# A nanobody against a GreA/GreB family elongation factor

Let's begin with a nanobody and the way it sits on its target, a GreA/GreB family elongation factor from Nannocystis.

Target sequence: MSGSKVQFGAKVKILNVDSKEEQTVQIVGPEEADMKQGRIAVNSPLARALLSHDVGDEVKVMMPAGSRTFRILEISYS

Starting nanobody: QVQLQESGGGLVQTGGSLRLSCKASGRTSDINTMAWSRQAPGKQREFVASINWNKGTTYYSGSVKGRFTVSRDNAKETVYLQMNDLKPEDSAVYYCAAYVKESSGRRLRLAKYWGRGTQVTVSS

Every structure and binding outcome here is computed, and none is measured. Residues are numbered sequentially along each chain, not by an antibody scheme.

The nanobody lays CDR3 alongside a strand near the target's C-terminus. Its Arg106, Leu108 and Leu110 make backbone hydrogen bonds with the target's Tyr77, Ile75 and Leu73, respectively. Its Arg107 forms a salt bridge with target Glu74, and its Lys101 another with target Asp54. Outside CDR3, the nanobody's Asn32 touches target Gly56, its Phe47 rests on target Lys20, and its Tyr59 meets target Val17 and Glu58.

All mutations are in the nanobody. We compare each mutant with the best design so far, which we call the template.

## CDR3 along the target strand

Here T33I, R106G and L110F together lower predicted binding sharply. In the template, the nanobody's Thr33 only grazes target Arg71, Arg106 pairs with target Tyr77, and Leu110 lies against target Val55, Gly56 and Leu73. The mutant has no reliable pose. Glycine may loosen the paired strand and phenylalanine may crowd it, but we cannot separate the mutations.

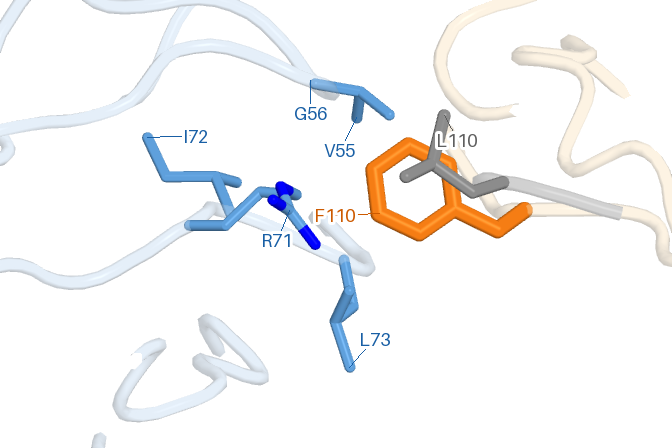
L110F laid onto the template's pose near target Val55, Gly56 and Leu73, with the old side chain gray, the new one orange and target residues blue. Dashes in these pictures mark polar contacts in a single prediction; only those that persist from model to model count as bonds in the text.

Were the nanobody to take on S103D and R107G, we would expect essentially no change in binding. Gly107 gives up the salt bridge and packing with target Glu74 and merely brushes target Ile75. Meanwhile, Asp103 rests more fully on target Met1 than serine did, and Leu108 picks up target Val55. Either the bridge is dispensable or these gains offset it. We keep the template.

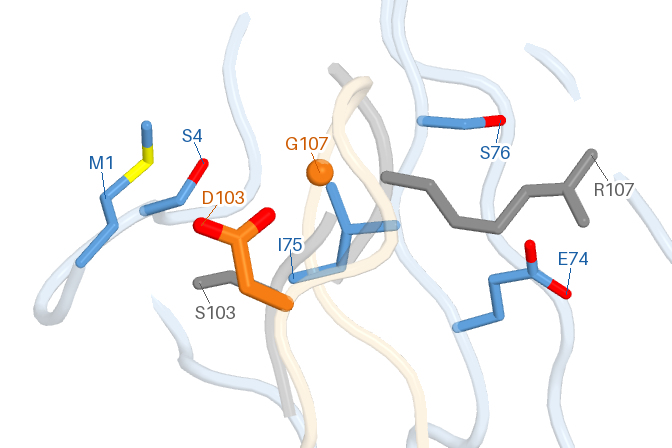
R107G and S103D, with target Met1, Glu74 and Ile75.

Once Y59Q, R106Q and L108W are made, the predicted interaction is strengthened. Trp108 keeps leucine's contact with target Ser4 and its backbone bond to Ile75, and extends to target Gly3 and Tyr77. Gln106 keeps the backbone pairing with that tyrosine and now leans on it. Gln59 loses the packing on target Val17 and the hydrogen bond to Glu58, and the nanobody's Asn32, Phe47 and Lys101 also shed packing contacts. The broad indole ring plausibly outweighs these losses, though the gain belongs to all three mutations together. This becomes our template.

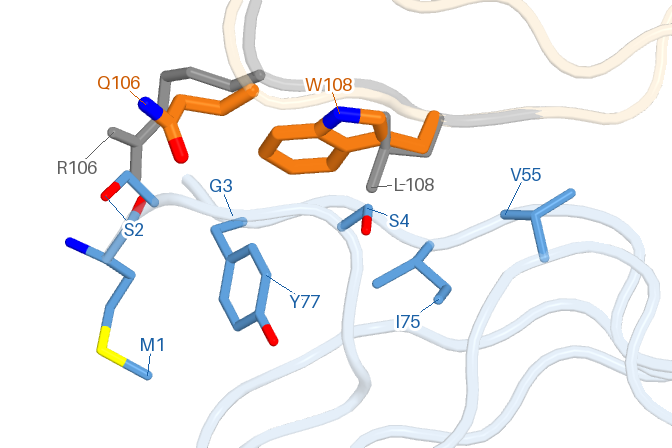
L108W and R106Q, with target Gly3, Ser4, Ile75 and Tyr77.

When L110M is modeled, the complex is destabilized. Leucine sits on target Val55 and Gly56 while its backbone pairs with Leu73; with methionine, no dependable pose emerges. Both are hydrophobic, so perhaps the longer, more flexible chain is the wrong shape.

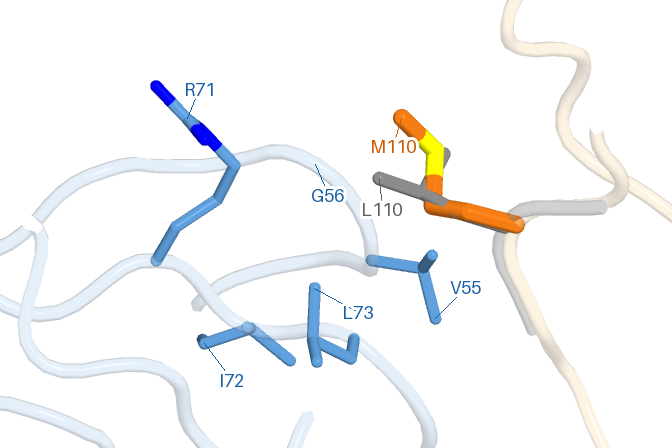
L110M, with target Val55, Gly56 and Leu73.

Here W108I greatly lowers predicted binding, and the pose becomes uncertain. This time the mutation stands alone, so we learn that the tryptophan matters in this template. Isoleucine is probably too small to span the target's Gly3, Ser4 and Tyr77.

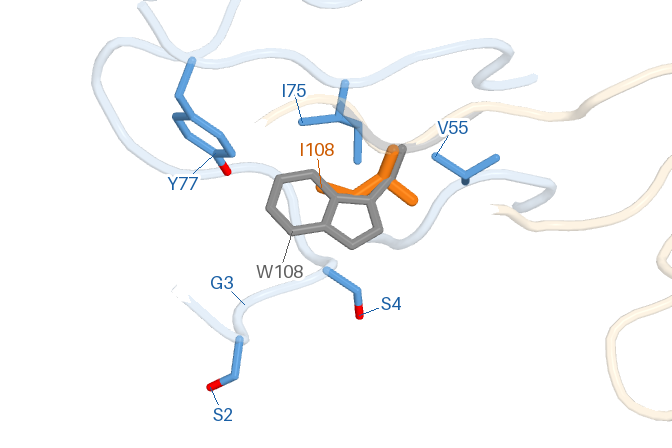
W108I, with target Gly3, Ser4, Ile75 and Tyr77.

With Q106G and W108Q, the expected result is a severe loss of binding. Both nanobody residues had touched target Tyr77, and the mutant cannot be placed with confidence. A polar glutamine is a poor stand-in for a broad ring, and glycine may add unwanted flexibility, although their shares are unknown.

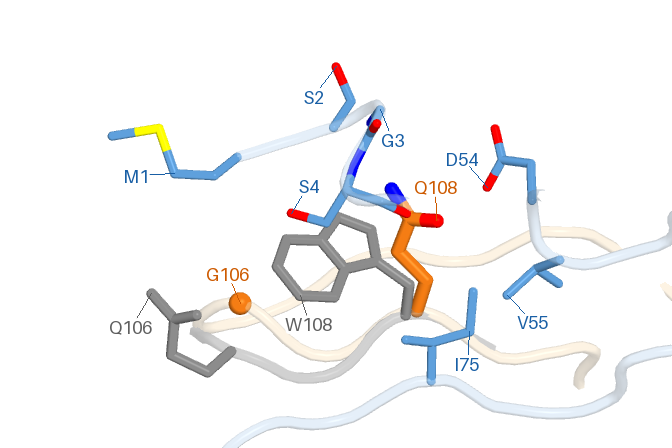
W108Q and Q106G, with target Gly3, Ser4 and Ile75.

## Around the target's Val55 and Tyr77

Once L110V is made, the modeled interaction is strengthened. Valine keeps the backbone bond to target Leu73 and packs on target Val55 and Leu73, leaving Gly56. The pose shifts, and the nanobody's Asn32 now rests on target Gly56 and hydrogen-bonds to the backbone of Val55 and Asp57. Valine is short and well suited to a strand, and it seems to let CDR1 settle closer. We carry it forward.

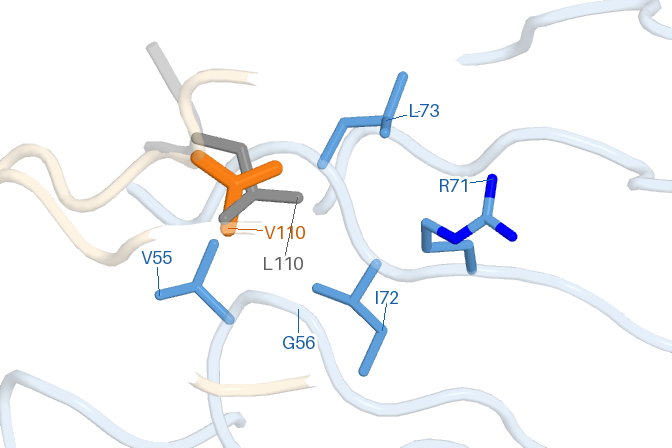
L110V, with target Val55, Gly56 and Leu73.

When W108Y and V110L are modeled together, the complex is strongly destabilized. Tyr108 still reaches the target's Gly3, Ser4 and Tyr77, packs on Ile75 and even hydrogen-bonds to the Gly3 backbone, but it loses the contact that tryptophan makes with target Val55 in this template. Leu110 returns to target Gly56, and the nanobody's Asn32 loses its hydrogen bonds to target Val55 and Asp57. Undoing the valine probably accounts for part of the drop.

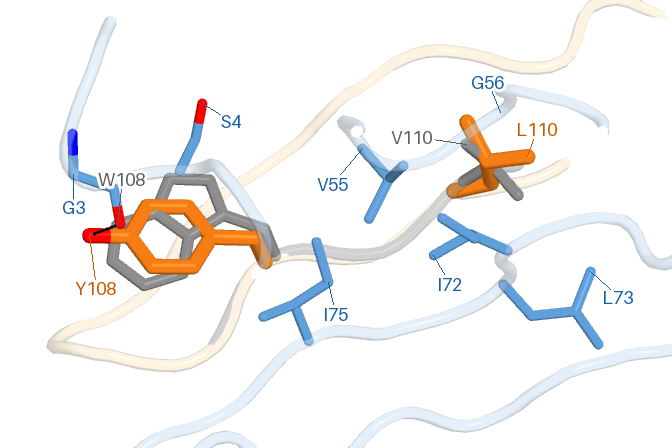
W108Y and V110L, with target Gly3, Ser4, Val55 and Leu73.

Here Q106I lowers predicted binding. The backbone pairing with target Tyr77 survives, while further along the nanobody's Arg109 loses a salt bridge with target Glu74. The contacts at the mutated position do not explain the result.

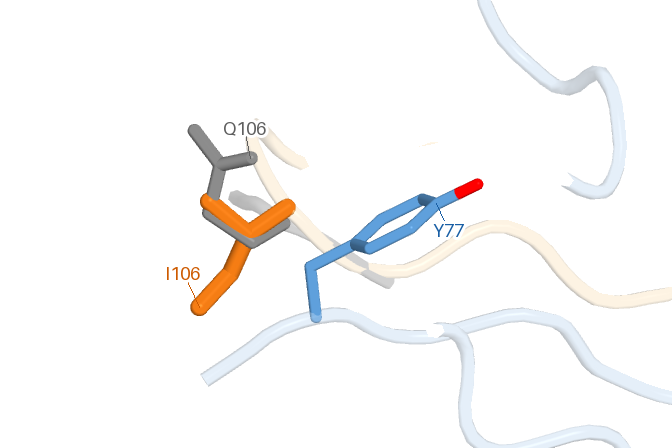
Q106I, with target Tyr77.

## CDR2, CDR3 and the target's acidic residues

Were the nanobody to take on K55R, we would expect a loss of binding. Like the lysine, arginine forms a salt bridge with target Asp57 while sitting close to the positive charge of target Lys5. The contacts are unchanged, so they offer no clear reason.

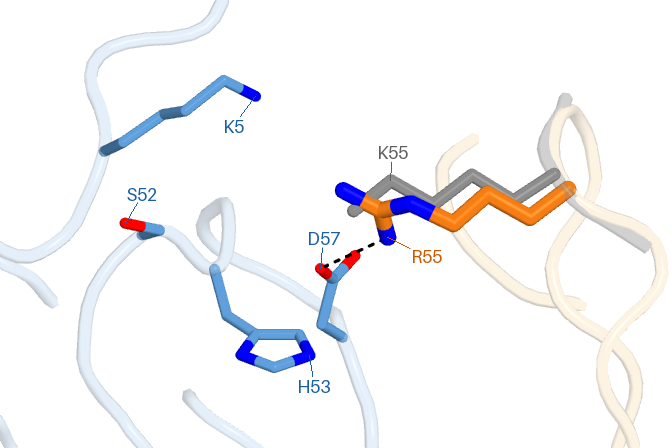
K55R, with target Lys5 and Asp57.

Once Q106G and V110L are made, the predicted interaction is badly undermined, and no trustworthy pose remains. These nanobody positions pair with the target's Tyr77 and Leu73, at opposite ends of the strand. We already know that leucine is predicted to trail valine, and glycine may compound that by loosening the other end.

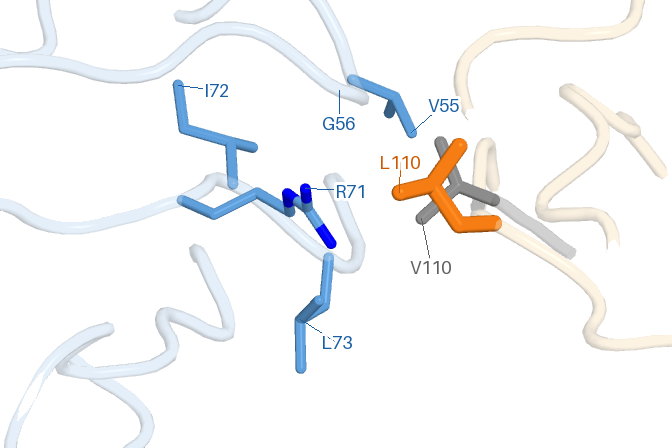
V110L, with target Val55, Gly56 and Leu73.

When V110F is modeled, the complex is destabilized. Phenylalanine keeps valine's contacts and adds target Gly56 and Arg71. But the pose shifts, and the nanobody's Asn32 loses its packing on Gly56 and its bonds to the target backbone at Val55 and Asp57. Notice that a side chain can touch more of the target and still do worse, apparently by displacing a neighboring loop.

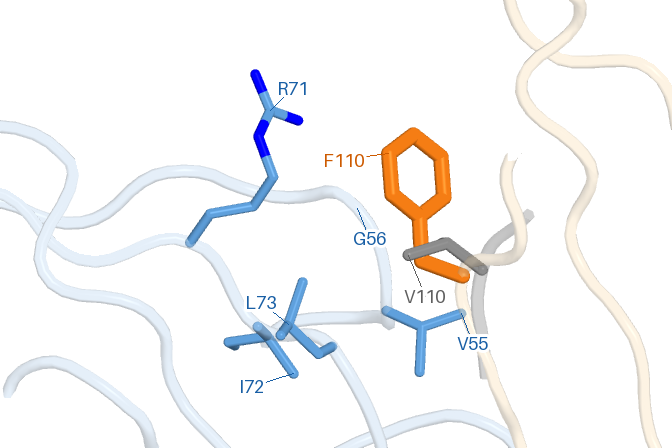
V110F, with target Val55, Gly56, Arg71 and Leu73.

Here S50M, Y99D and K101R lower predicted binding. In the template, the nanobody's Ser50 hydrogen-bonds to target Glu58, and Tyr99 both packs and hydrogen-bonds with target Arg71. Neither replacement holds a lasting contact, even though aspartate's charge might seem to suit an arginine. Arg101 trades the salt bridge to target Asp54 for one to Asp57 and adds a bond to the Val55 backbone, while the nanobody's Asn32 loses its hold on that stretch. Any of these changes could contribute.

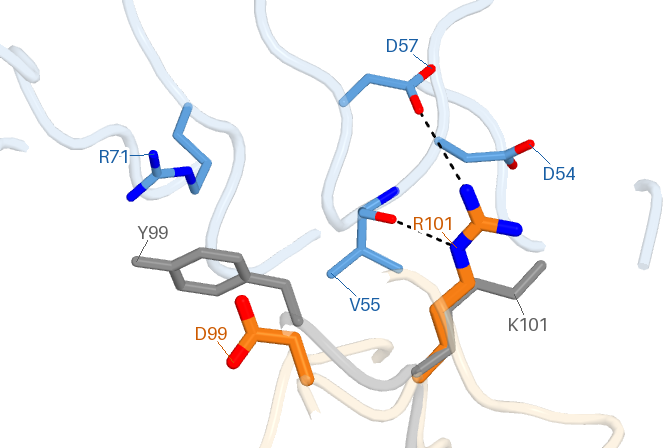
K101R and Y99D, with target Asp54, Val55, Asp57 and Arg71.

With K55D and R109S, the expected result is an improvement in binding. The nanobody's Asp55 has no stable target contact, so the salt bridge to target Asp57 goes, but so does the like-charge encounter with target Lys5. Ser109 still touches target Glu74, without arginine's salt bridge. The nanobody's Asn32 swaps a bond to the target backbone at Asp57 for one at Gly56. Relief of repulsion may help, though neither mutation is tested alone. Both enter the template.

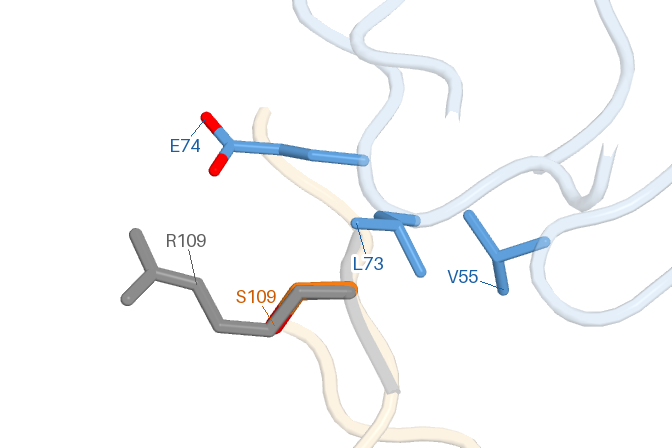
R109S, with target Val55, Leu73 and Glu74.

Once Y99S, R107H and V110F are made, the modeled interaction is severely undermined, with no credible pose. The mutations remove the ring that lay on target Arg71, replace the arginine that bridged to target Glu74, and put bulk back beside target Val55. Phenylalanine was unfavorable alone in an earlier template, and the other two may add to the cost.

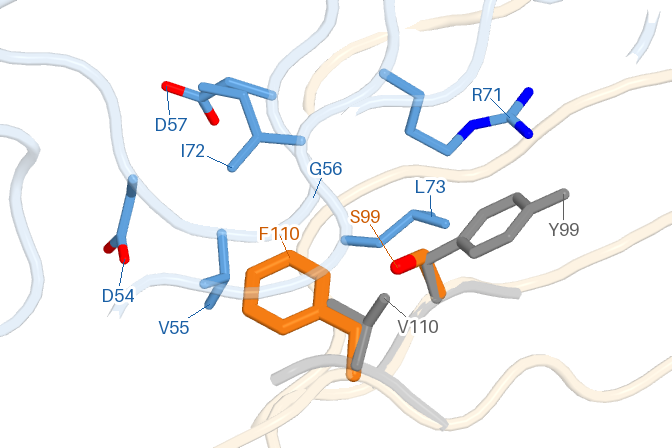
V110F and Y99S laid onto the template's pose, with target Val55, Gly56, Arg71 and Leu73.

When Q59Y and W108F are modeled, the complex is destabilized. The nanobody's Gln59 touches target Thr69; tyrosine adds packing on target Glu58, Val59 and Lys60 and a bond to the Glu58 backbone. Phe108 keeps target Gly3 and Ser4 and packs on Ile75, but no longer reaches Val55 or Tyr77. The smaller ring may cost more than the tyrosine supplies, though this pair cannot settle that.

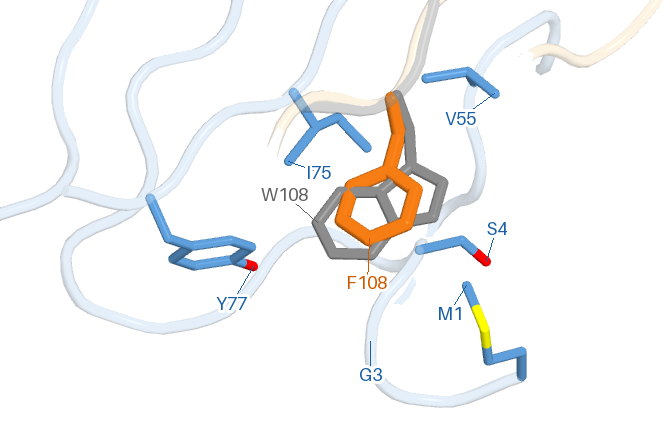
W108F, with target Gly3, Ser4, Val55, Ile75 and Tyr77.

Here W108I, S109R and V110L lower predicted binding steeply, leaving the pose unresolved. Arginine could in principle bridge to target Glu74 again, but it arrives with two residues that earlier comparisons disfavor, at the positions flanking target Val55. Those probably explain much of the loss, and the template stands.

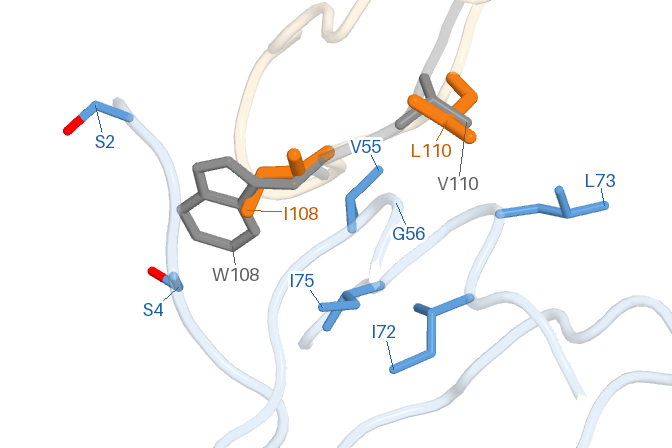
W108I and V110L, with target Ser4, Val55, Leu73 and Ile75.

## The whole interface

The best design carries K55D, Y59Q, R106Q, L108W, R109S and L110V. It is predicted to bind far better than the starting nanobody, with moderate confidence in the modeled interface.

Final nanobody: QVQLQESGGGLVQTGGSLRLSCKASGRTSDINTMAWSRQAPGKQREFVASINWNDGTTQYSGSVKGRFTVSRDNAKETVYLQMNDLKPEDSAVYYCAAYVKESSGQRWSVAKYWGRGTQVTVSS

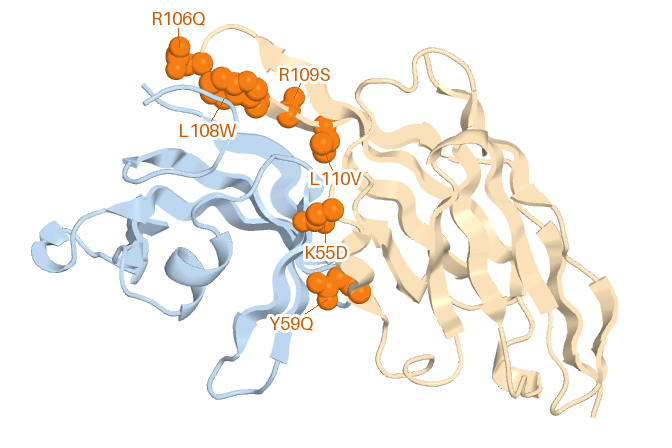
The final complex, with the target pale blue, the nanobody pale orange and the side chains that differ from the start shown as orange spheres.

So what does this target want? The predictions favor a CDR3 that pairs its backbone with the target's Leu73, Ile75 and Tyr77. At nanobody position 108 they favor tryptophan, broad enough to cover target Gly3, Ser4, Val55 and Tyr77. At 110 they favor compact valine, which appears to leave room for the nanobody's Asn32 along target Val55 to Asp57. At 106, polar glutamine does better than isoleucine.

Around that core, the favored design keeps Tyr99 on target Arg71, Ser50 on target Glu58, Lys101 on target Asp54 and Arg107 on target Glu74, although none is tested alone. Salt bridges are not all needed: aspartate at nanobody position 55 with serine at 109 is preferred to the original positive pair.

The predictions argue against smaller side chains at nanobody position 108, anything longer or bulkier than valine at 110, and arginine at 55, near target Lys5. They also caution against glycine at 106, which appears only alongside other mutations, but always with a large loss.